The target is a polymerase nucleotidyl transferase domain-containing protein.

Target sequence: MDQKLNTEKVTSELINYIVEKIVREIQPEKIVLFGSYARGDFSQDSDLDMFIIKDSKESSRMMRRKVDGLLWGRRFPMDIIVRKPAEVEWNFRARNPFYPYHIFKDGKVLYEKE

Starting minibinder, the first template: GAEELQRLLREFLNSPRFQDLFSRIAASGNEERLRDVIDFADYMVRYFGRGRGSEEYFEREAREFEEFMETILARQ

Backbone model:
């Protein structure tokens, strides 16, 4: 059981730990913090929202399950989205408002490969 | 205010147009496109449902959301 996740308090140190764990285990291309934690207007009820870009032969759904499993035992809510680079590009070209406005305008890049 | 945004959000998500577009995307069998729609709808609920943004901003995003959904269907 990962005791660092066994807390209800989401601190910058905890966020850094989560990012390092995902990077070590998943080796993603990018991790973006979004939502209220990225904007700075979170409350006790707020999800910790993370958008992960990972180029993988596994489906994005299976990769999300894998990331969620790495973070098992946490006592704070998270919204975890995992997408491939091609899916991100497609959504931008298709003008999905979620991407330019909520992910990238309001978001903060926590990790970028290379 | 927050009450008006919550009402507008409920009216949008329950609207015949949104429901028709959503149902057609779900019936298409393209799970990645359905996930794209669900991700944005879920975030709208958490953002506007908590009273963030303005009515003008909501209406613009709702219109752009429907246009995105139409793009999905047109490119199937």
């Amino acid at each position: 059981m990962d005791q660092k996740l066994n807390t209800e308090k989401v601190t910058s140190e905890l966020i850094n730990y989560i990012v390092e764990k995902i990077v070590r285990e998943i080796q993603p291309e990018k991790i973006v913090l979004f939502g209220s934690y990225a904007r700075g207007d979170f409350s006790q009820d707020s999800d910790l929202d993370m958008f992960i870009i990972k180029d993988s032969k596994e489906s994005s759904r299976m990769m999300r399950r894998k990331v969620d499993g790495l973070l098992w035992g946490r006592r704070f809510p998270m919204d975890i989205i995992v997408r491939k680079p091609a899916e991100v590009e497609w959504n931008f070209r298709a003008r999905n408002p979620f991407y330019p406005y909520h992910i990238f305008k309001d978001g903060k890049v926590l990790y970028e490969k290379e | 205010g927050a009450e008006e945004l919550q009402r507008l959000l409920r009216e949008f998500l329950n609207s015949p147009r949104f429901q028709d577009l959503f149902s057609r995307i779900a019936a298409s069998g393209n799970e990645e496109r359905l996930r794209d729609v669900i991700d944005f709808a879920d975030y709208m609920v958490r953002y506007f449902g908590r009273g963030r943004g303005s009515e003008e901003y909501f209406e613009r995003e709702a219109r752009e959301f429907e246009e995105f959904m139409e793009t999905i269907l047109a490119r199937q």

The structures and binding effects described here, however plausible, are computed predictions and not measurements.

## Variant 1: Arg33→Val and Phe68→Tyr

The binder is altered at Arg33 in helix 3, which rests on target Trp90, and Phe68 in helix 4, which lies against target Trp90, Ala94, Asn96 and Pro97. Its predicted grip is thereby greatly loosened, and no reliable bound structure emerges. Packing around Trp90 may be disturbed, but either change could be responsible.

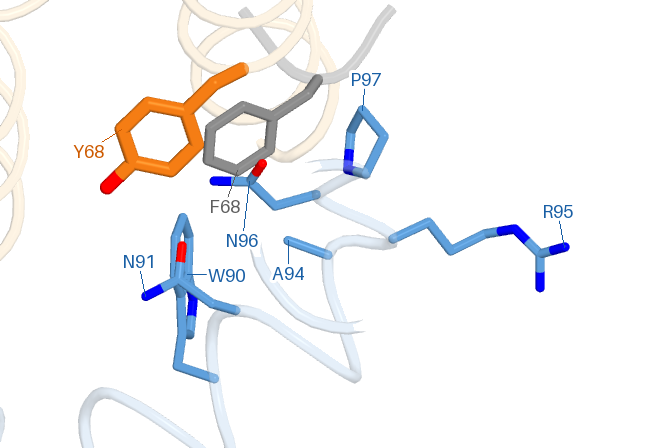
Phe68→Tyr, with the old side chain gray, the new one orange, and target residues, including Trp90, Ala94 and Pro97, blue. Throughout, dashed lines are the polar contacts of just the one model drawn; some don't hold up in repeat predictions, and the text doesn't count them.

## Variant 2: Arg50→Ser

Binder Arg50, in helix 3, only grazes target Ser43 and Asp45. With serine here, the binder likely ranks far below the template and cannot be placed with confidence. Such slight contacts do not explain so large a loss.

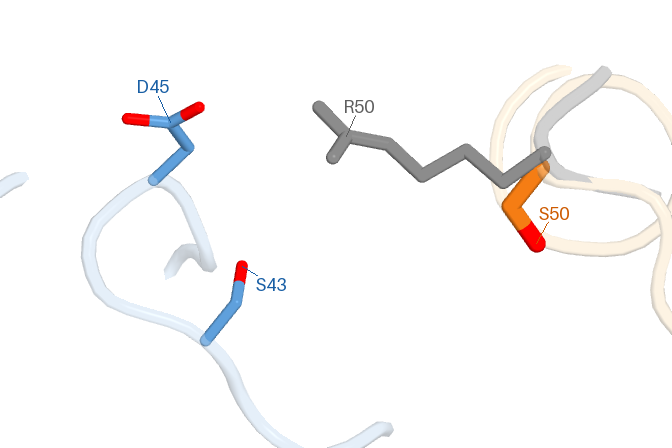
Arg50→Ser, overlaid on the template's pose, beside target Ser43 and Asp45.

## Variant 3: Asp39→Trp

Binder Asp39, in helix 3, leans on target Phe98. Predicted affinity for the tryptophan variant goes down sharply, and its binding mode is uncertain. The indole may be too bulky for this site, or the lost charge may matter.

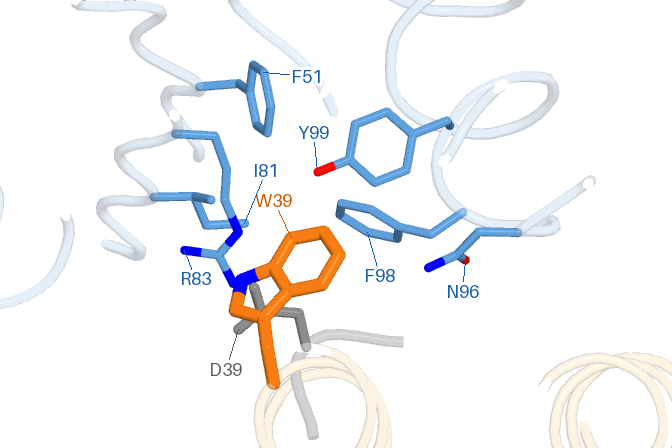
Asp39→Trp near target Ile81, Arg83 and Phe98.

## Variant 4: Arg35→Trp and Tyr43→Asn

In binder helix 3, Arg35 brushes target Arg83, while Tyr43 nestles among target Phe34, Gly35, Phe98 and His102 and hydrogen-bonds to Arg39. With both changes in place, the binder appears to underperform the template by a wide margin. No dependable complex is predicted. Losing the well-packed tyrosine ring is a plausible cause, though neither change is tested alone.

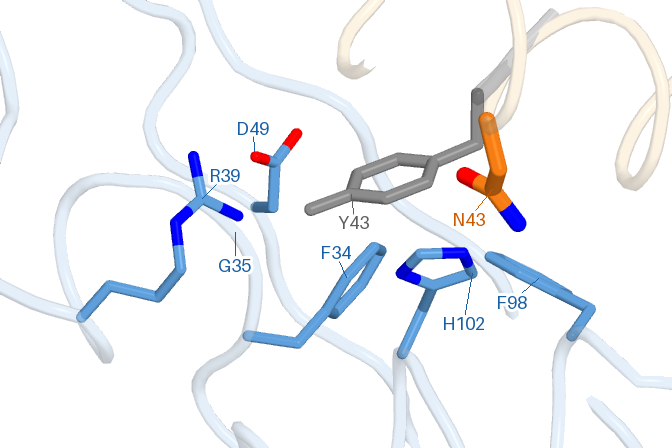
Tyr43→Asn, overlaid on the template's pose, among target Phe34, Arg39, Phe98 and His102.

## Variant 5: Phe40→Val and Arg46→His

The binder is altered in helix 3 at Phe40, which covers target Pro97 and Phe98, and Arg46, which forms salt bridges with target Asp47, Asp49 and Asp79. Its modelled hold is thereby loosened. Val40 scarcely reaches target Asn96, Pro97 and Phe98, and the shorter, largely neutral His46 finds no lasting partner. Lost packing and lost charge pairing may both contribute.

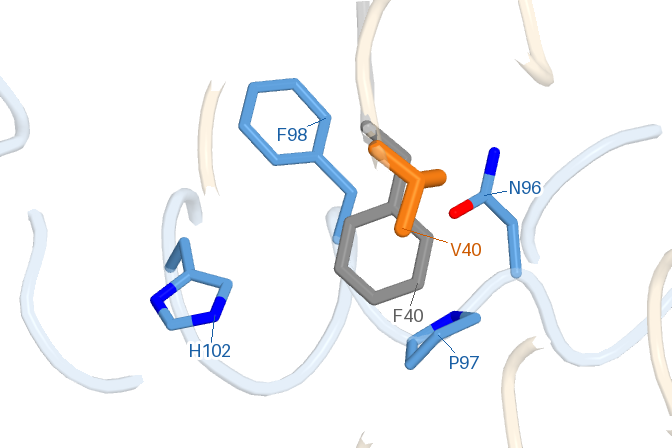
Phe40→Val beside target Asn96, Pro97 and Phe98.

## Variant 6: Arg46→Val

Here binder Arg46, the partner of the target's aspartate cluster, changes alone. With valine, the binder likely ranks below the template. Val46 touches target His102 instead of the aspartates. Binder Asp36 also loses its salt bridge to target Arg83, and binder Tyr43 its contact with target Phe34. The long, positive side chain therefore seems to help position the whole helix.

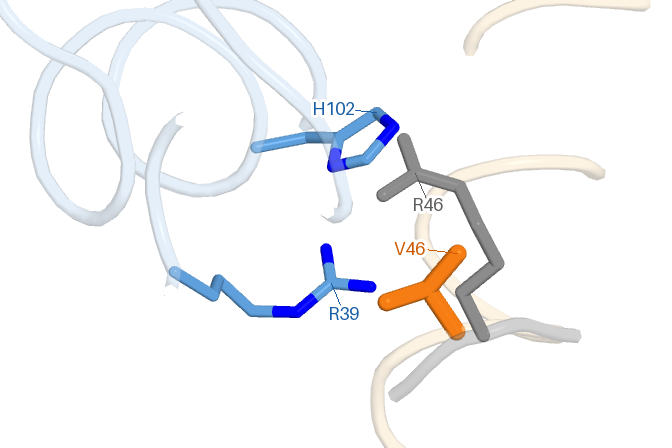
Arg46→Val, with the template overlaid on the variant's pose, near target Arg39 and His102.

## Variant 7: Phe68→Asn

Binder Phe68 spans the target patch of Trp90, Ala94, Asn96 and Pro97. Predicted affinity for the asparagine variant falls steeply, leaving no trustworthy bound arrangement. A small polar amide is probably a poor substitute for a phenyl ring on this largely nonpolar surface.

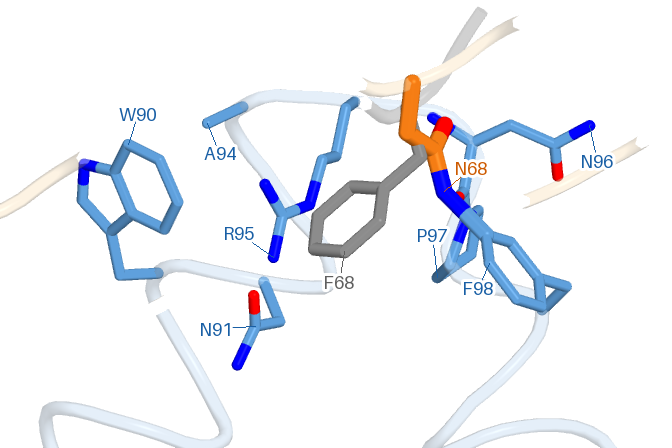
Phe68→Asn facing target Trp90, Ala94, Asn96 and Pro97.

## Variant 8: Phe40→Ser

The ring of binder Phe40 sits against target Pro97 and Phe98. With serine in its place, the binder is predicted to outbind the template, and this variant becomes the new template. Ser40 keeps contact with Phe98 and hydrogen-bonds to target Asn96. Binder Glu61 now reaches target Pro97, and binder Phe68 reaches target Arg95. The hydroxyl plausibly suits the polar edge of this target loop, and helix 4 may settle more closely as well.

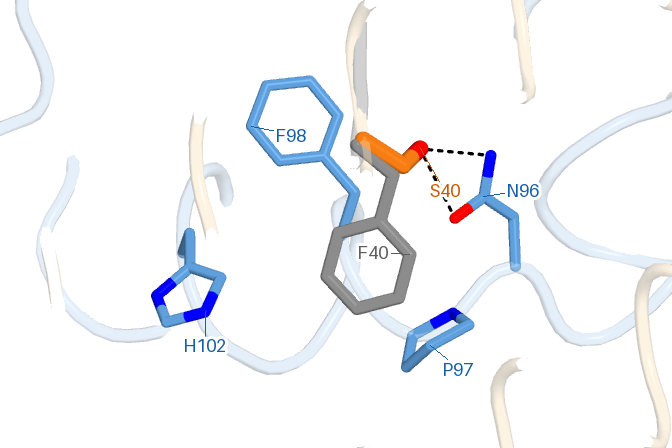
Phe40→Ser beside target Asn96, Pro97 and Phe98.

## Variant 9: Phe65→Arg

The binder is altered at Phe65, a helix 4 residue touching target Pro97. Its computed grip is thereby much weakened, and its position on the target becomes unclear. Arginine brings charge to a nonpolar contact and might also unsettle the packing between the binder's helices.

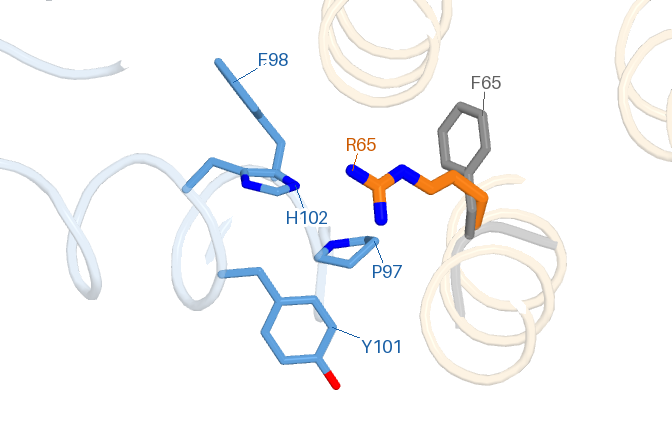
Phe65→Arg, overlaid on the template's pose, near target Pro97, Phe98 and Tyr101.

## Variant 10: Ser40→Phe and Phe65→Tyr

Binder Ser40 hydrogen-bonds to target Asn96 and touches Phe98, while binder Phe65 meets target Pro97. With both replaced, the binder likely ranks far below the template, and no convincing complex results. Phenylalanine cannot keep the serine's hydrogen bond, and a hydroxyl at position 65 may be hard to accommodate, but these effects cannot be separated.

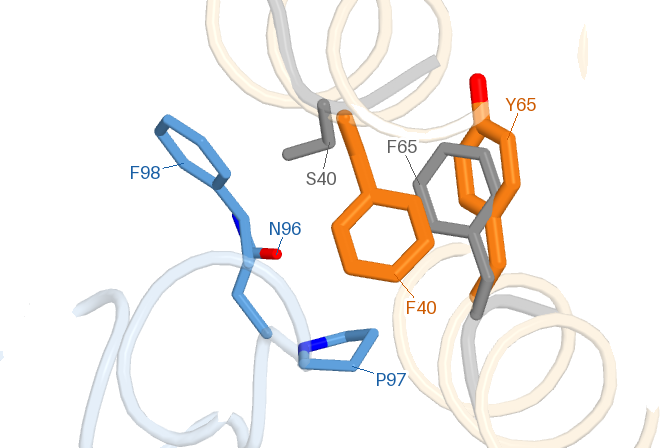
Ser40→Phe and Phe65→Tyr, overlaid on the template's pose, by target Asn96, Pro97 and Phe98.

## Variant 11: Thr71→Val

Binder Thr71, in helix 4, rests on target Ala94. Predicted affinity for the valine variant stays about the same, and the template keeps threonine. The similarly shaped valine makes the same contact, which suggests that the hydroxyl adds little here.

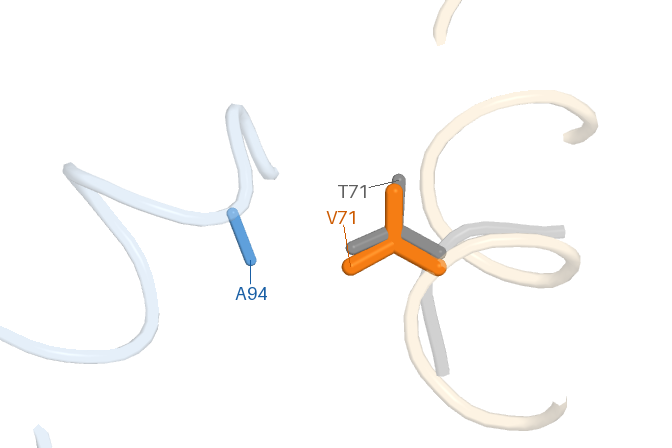
Thr71→Val against target Ala94.

## Variant 12: Asp36→Asn

Binder Asp36, in helix 3, forms a salt bridge with target Arg83 and a hydrogen bond with target Asn91. With asparagine in place, the binder appears to fall far short of the template and has no reliable placement. Because the amide is nearly the same size as the carboxylate, the negative charge is probably what counts.

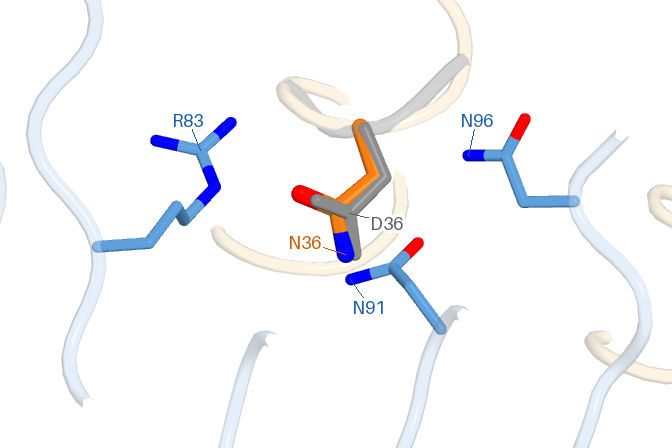
Asp36→Asn, overlaid on the template's pose, near target Arg83, Asn91 and Asn96.

## Variant 13: Glu31→Met and Ile72→Val

The binder is altered at Glu31 in helix 3, which skims target Arg61, and Ile72 in helix 4, which lies on target Trp90. Its expected grip is kept much as it was, and neither change is carried forward. Met31 makes no stable contact, while Val72 still meets Trp90. Binder Glu32 gains a salt bridge to target Arg83, and binder Arg75 a contact with Trp90, so small gains and losses may cancel.

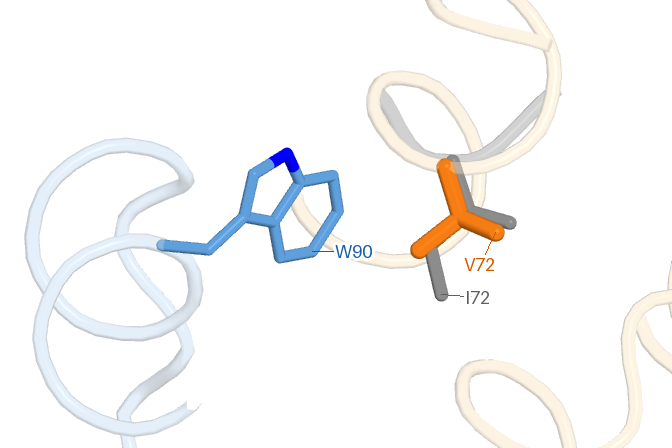
Ile72→Val against target Trp90.

## Variant 14: Ser40→Phe and Thr71→Ala

Binder Ser40 engages target Asn96 and Phe98, and binder Thr71 touches target Ala94. With these changes, the binder likely ranks far below the template. Phe40 lies on target Pro97 and Phe98, and binder Asp39 gains contact with Phe98, but the hydrogen bond to Asn96 is gone and Ala71 has no steady partner. Binder Glu61, Phe68 and Ile72 lose contact with target Pro97, Arg95 and Trp90, respectively. Together, the changes seem to ease helix 4 away from the target.

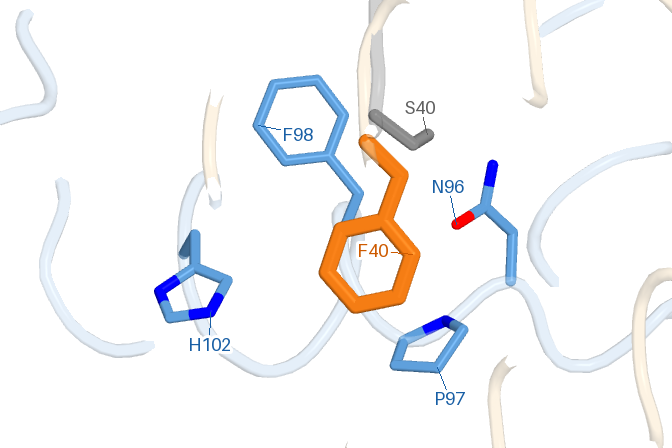
Ser40→Phe beside target Asn96, Pro97 and Phe98.

## Variant 15: Arg35→Asp

Binder Arg35 lies against target Arg83 and close to target Arg61, a positive charge among positive charges. Predicted affinity for the aspartate variant goes up, and it becomes the template. Asp35 forms a salt bridge with Arg61, which binder Glu31 now also lies against, and binder Asp39 gains a salt bridge with target Arg64. Reversing the charge probably turns repulsion into attraction along this basic surface.

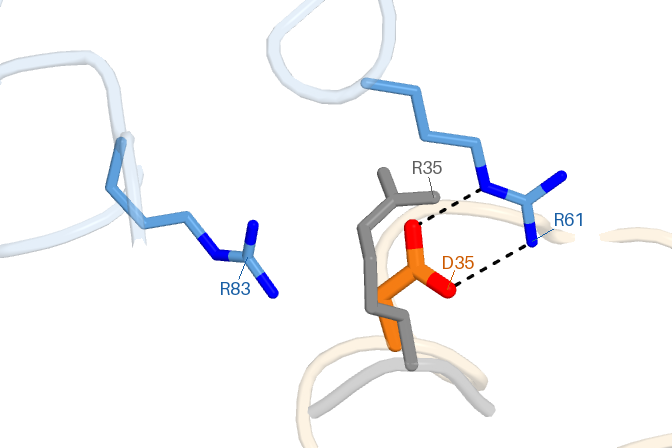
Arg35→Asp near target Arg61 and Arg83.

## Variant 16: Ser40→Tyr and Arg52→Gln

Binder Ser40 hydrogen-bonds to target Asn96 and touches Phe98. Arg52, in a binder loop, holds target Asp41 by a salt bridge and a hydrogen bond to its backbone, but lies near the like charge of target Arg39. With both changes in place, the binder is expected to outbind the template, and both are kept.

Tyr40 covers target Pro97 and Phe98, and Pro97 gains contact with binder Phe68 while losing it with binder Glu61. Gln52 only brushes target Arg39 and Asp41. The gain could reflect packing by a ring more polar than that of phenylalanine, relief of repulsion from Arg39, or both.

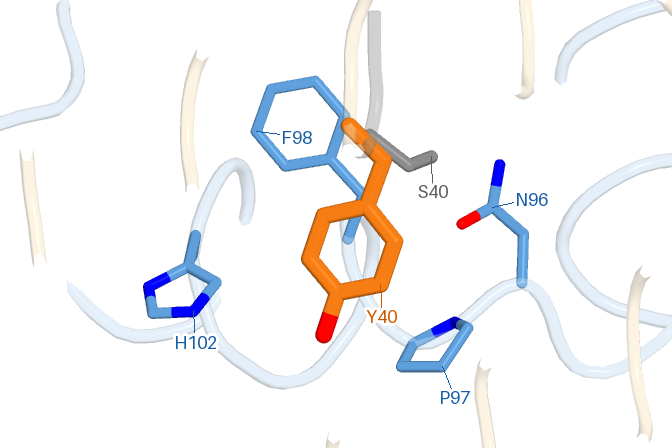
Ser40→Tyr beside target Asn96, Pro97 and Phe98.

## The resulting design

Variant 16 is the best design overall. It differs from the start by Arg35→Asp, Phe40→Tyr and Arg52→Gln, ranks far above it in predicted binding, and has a confidently modelled interface.

Final sequence: GAEELQRLLREFLNSPRFQDLFSRIAASGNEERLDDVIDYADYMVRYFGRGQGSEEYFEREAREFEEFMETILARQ

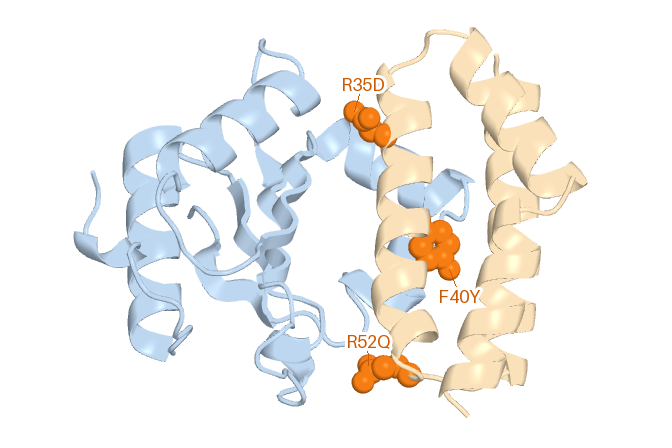
The whole final complex, with the target pale blue, the binder pale orange, and side chains that differ from the start as orange spheres.

## What this target wants from a binder

The predictions favor a helix 3 whose charges complement the target's. Aspartates at binder positions 35, 36 and 39, joined by Glu31, answer the basic surface of target Arg61, Arg64 and Arg83. Further along, binder Arg46 answers target Asp47, Asp49 and Asp79.

They also favor aromatic packing around the target's Trp90, Pro97 and Phe98, supplied by binder Tyr43, Phe65 and Phe68, although the evidence for Tyr43 rests on its contacts and a paired change. At binder position 40, serine outperforms phenylalanine, and tyrosine does better still when accompanied by Gln52. Binder positions 71 and 72 appear to tolerate valine.

The changes predicted to be worth avoiding in the binder are a positive charge at 35, loss of charge at 36 or 46, tryptophan at 39, and a charged or small polar residue in place of the ring at 65 or 68. Arg50 is also best kept, although its contacts do not show why.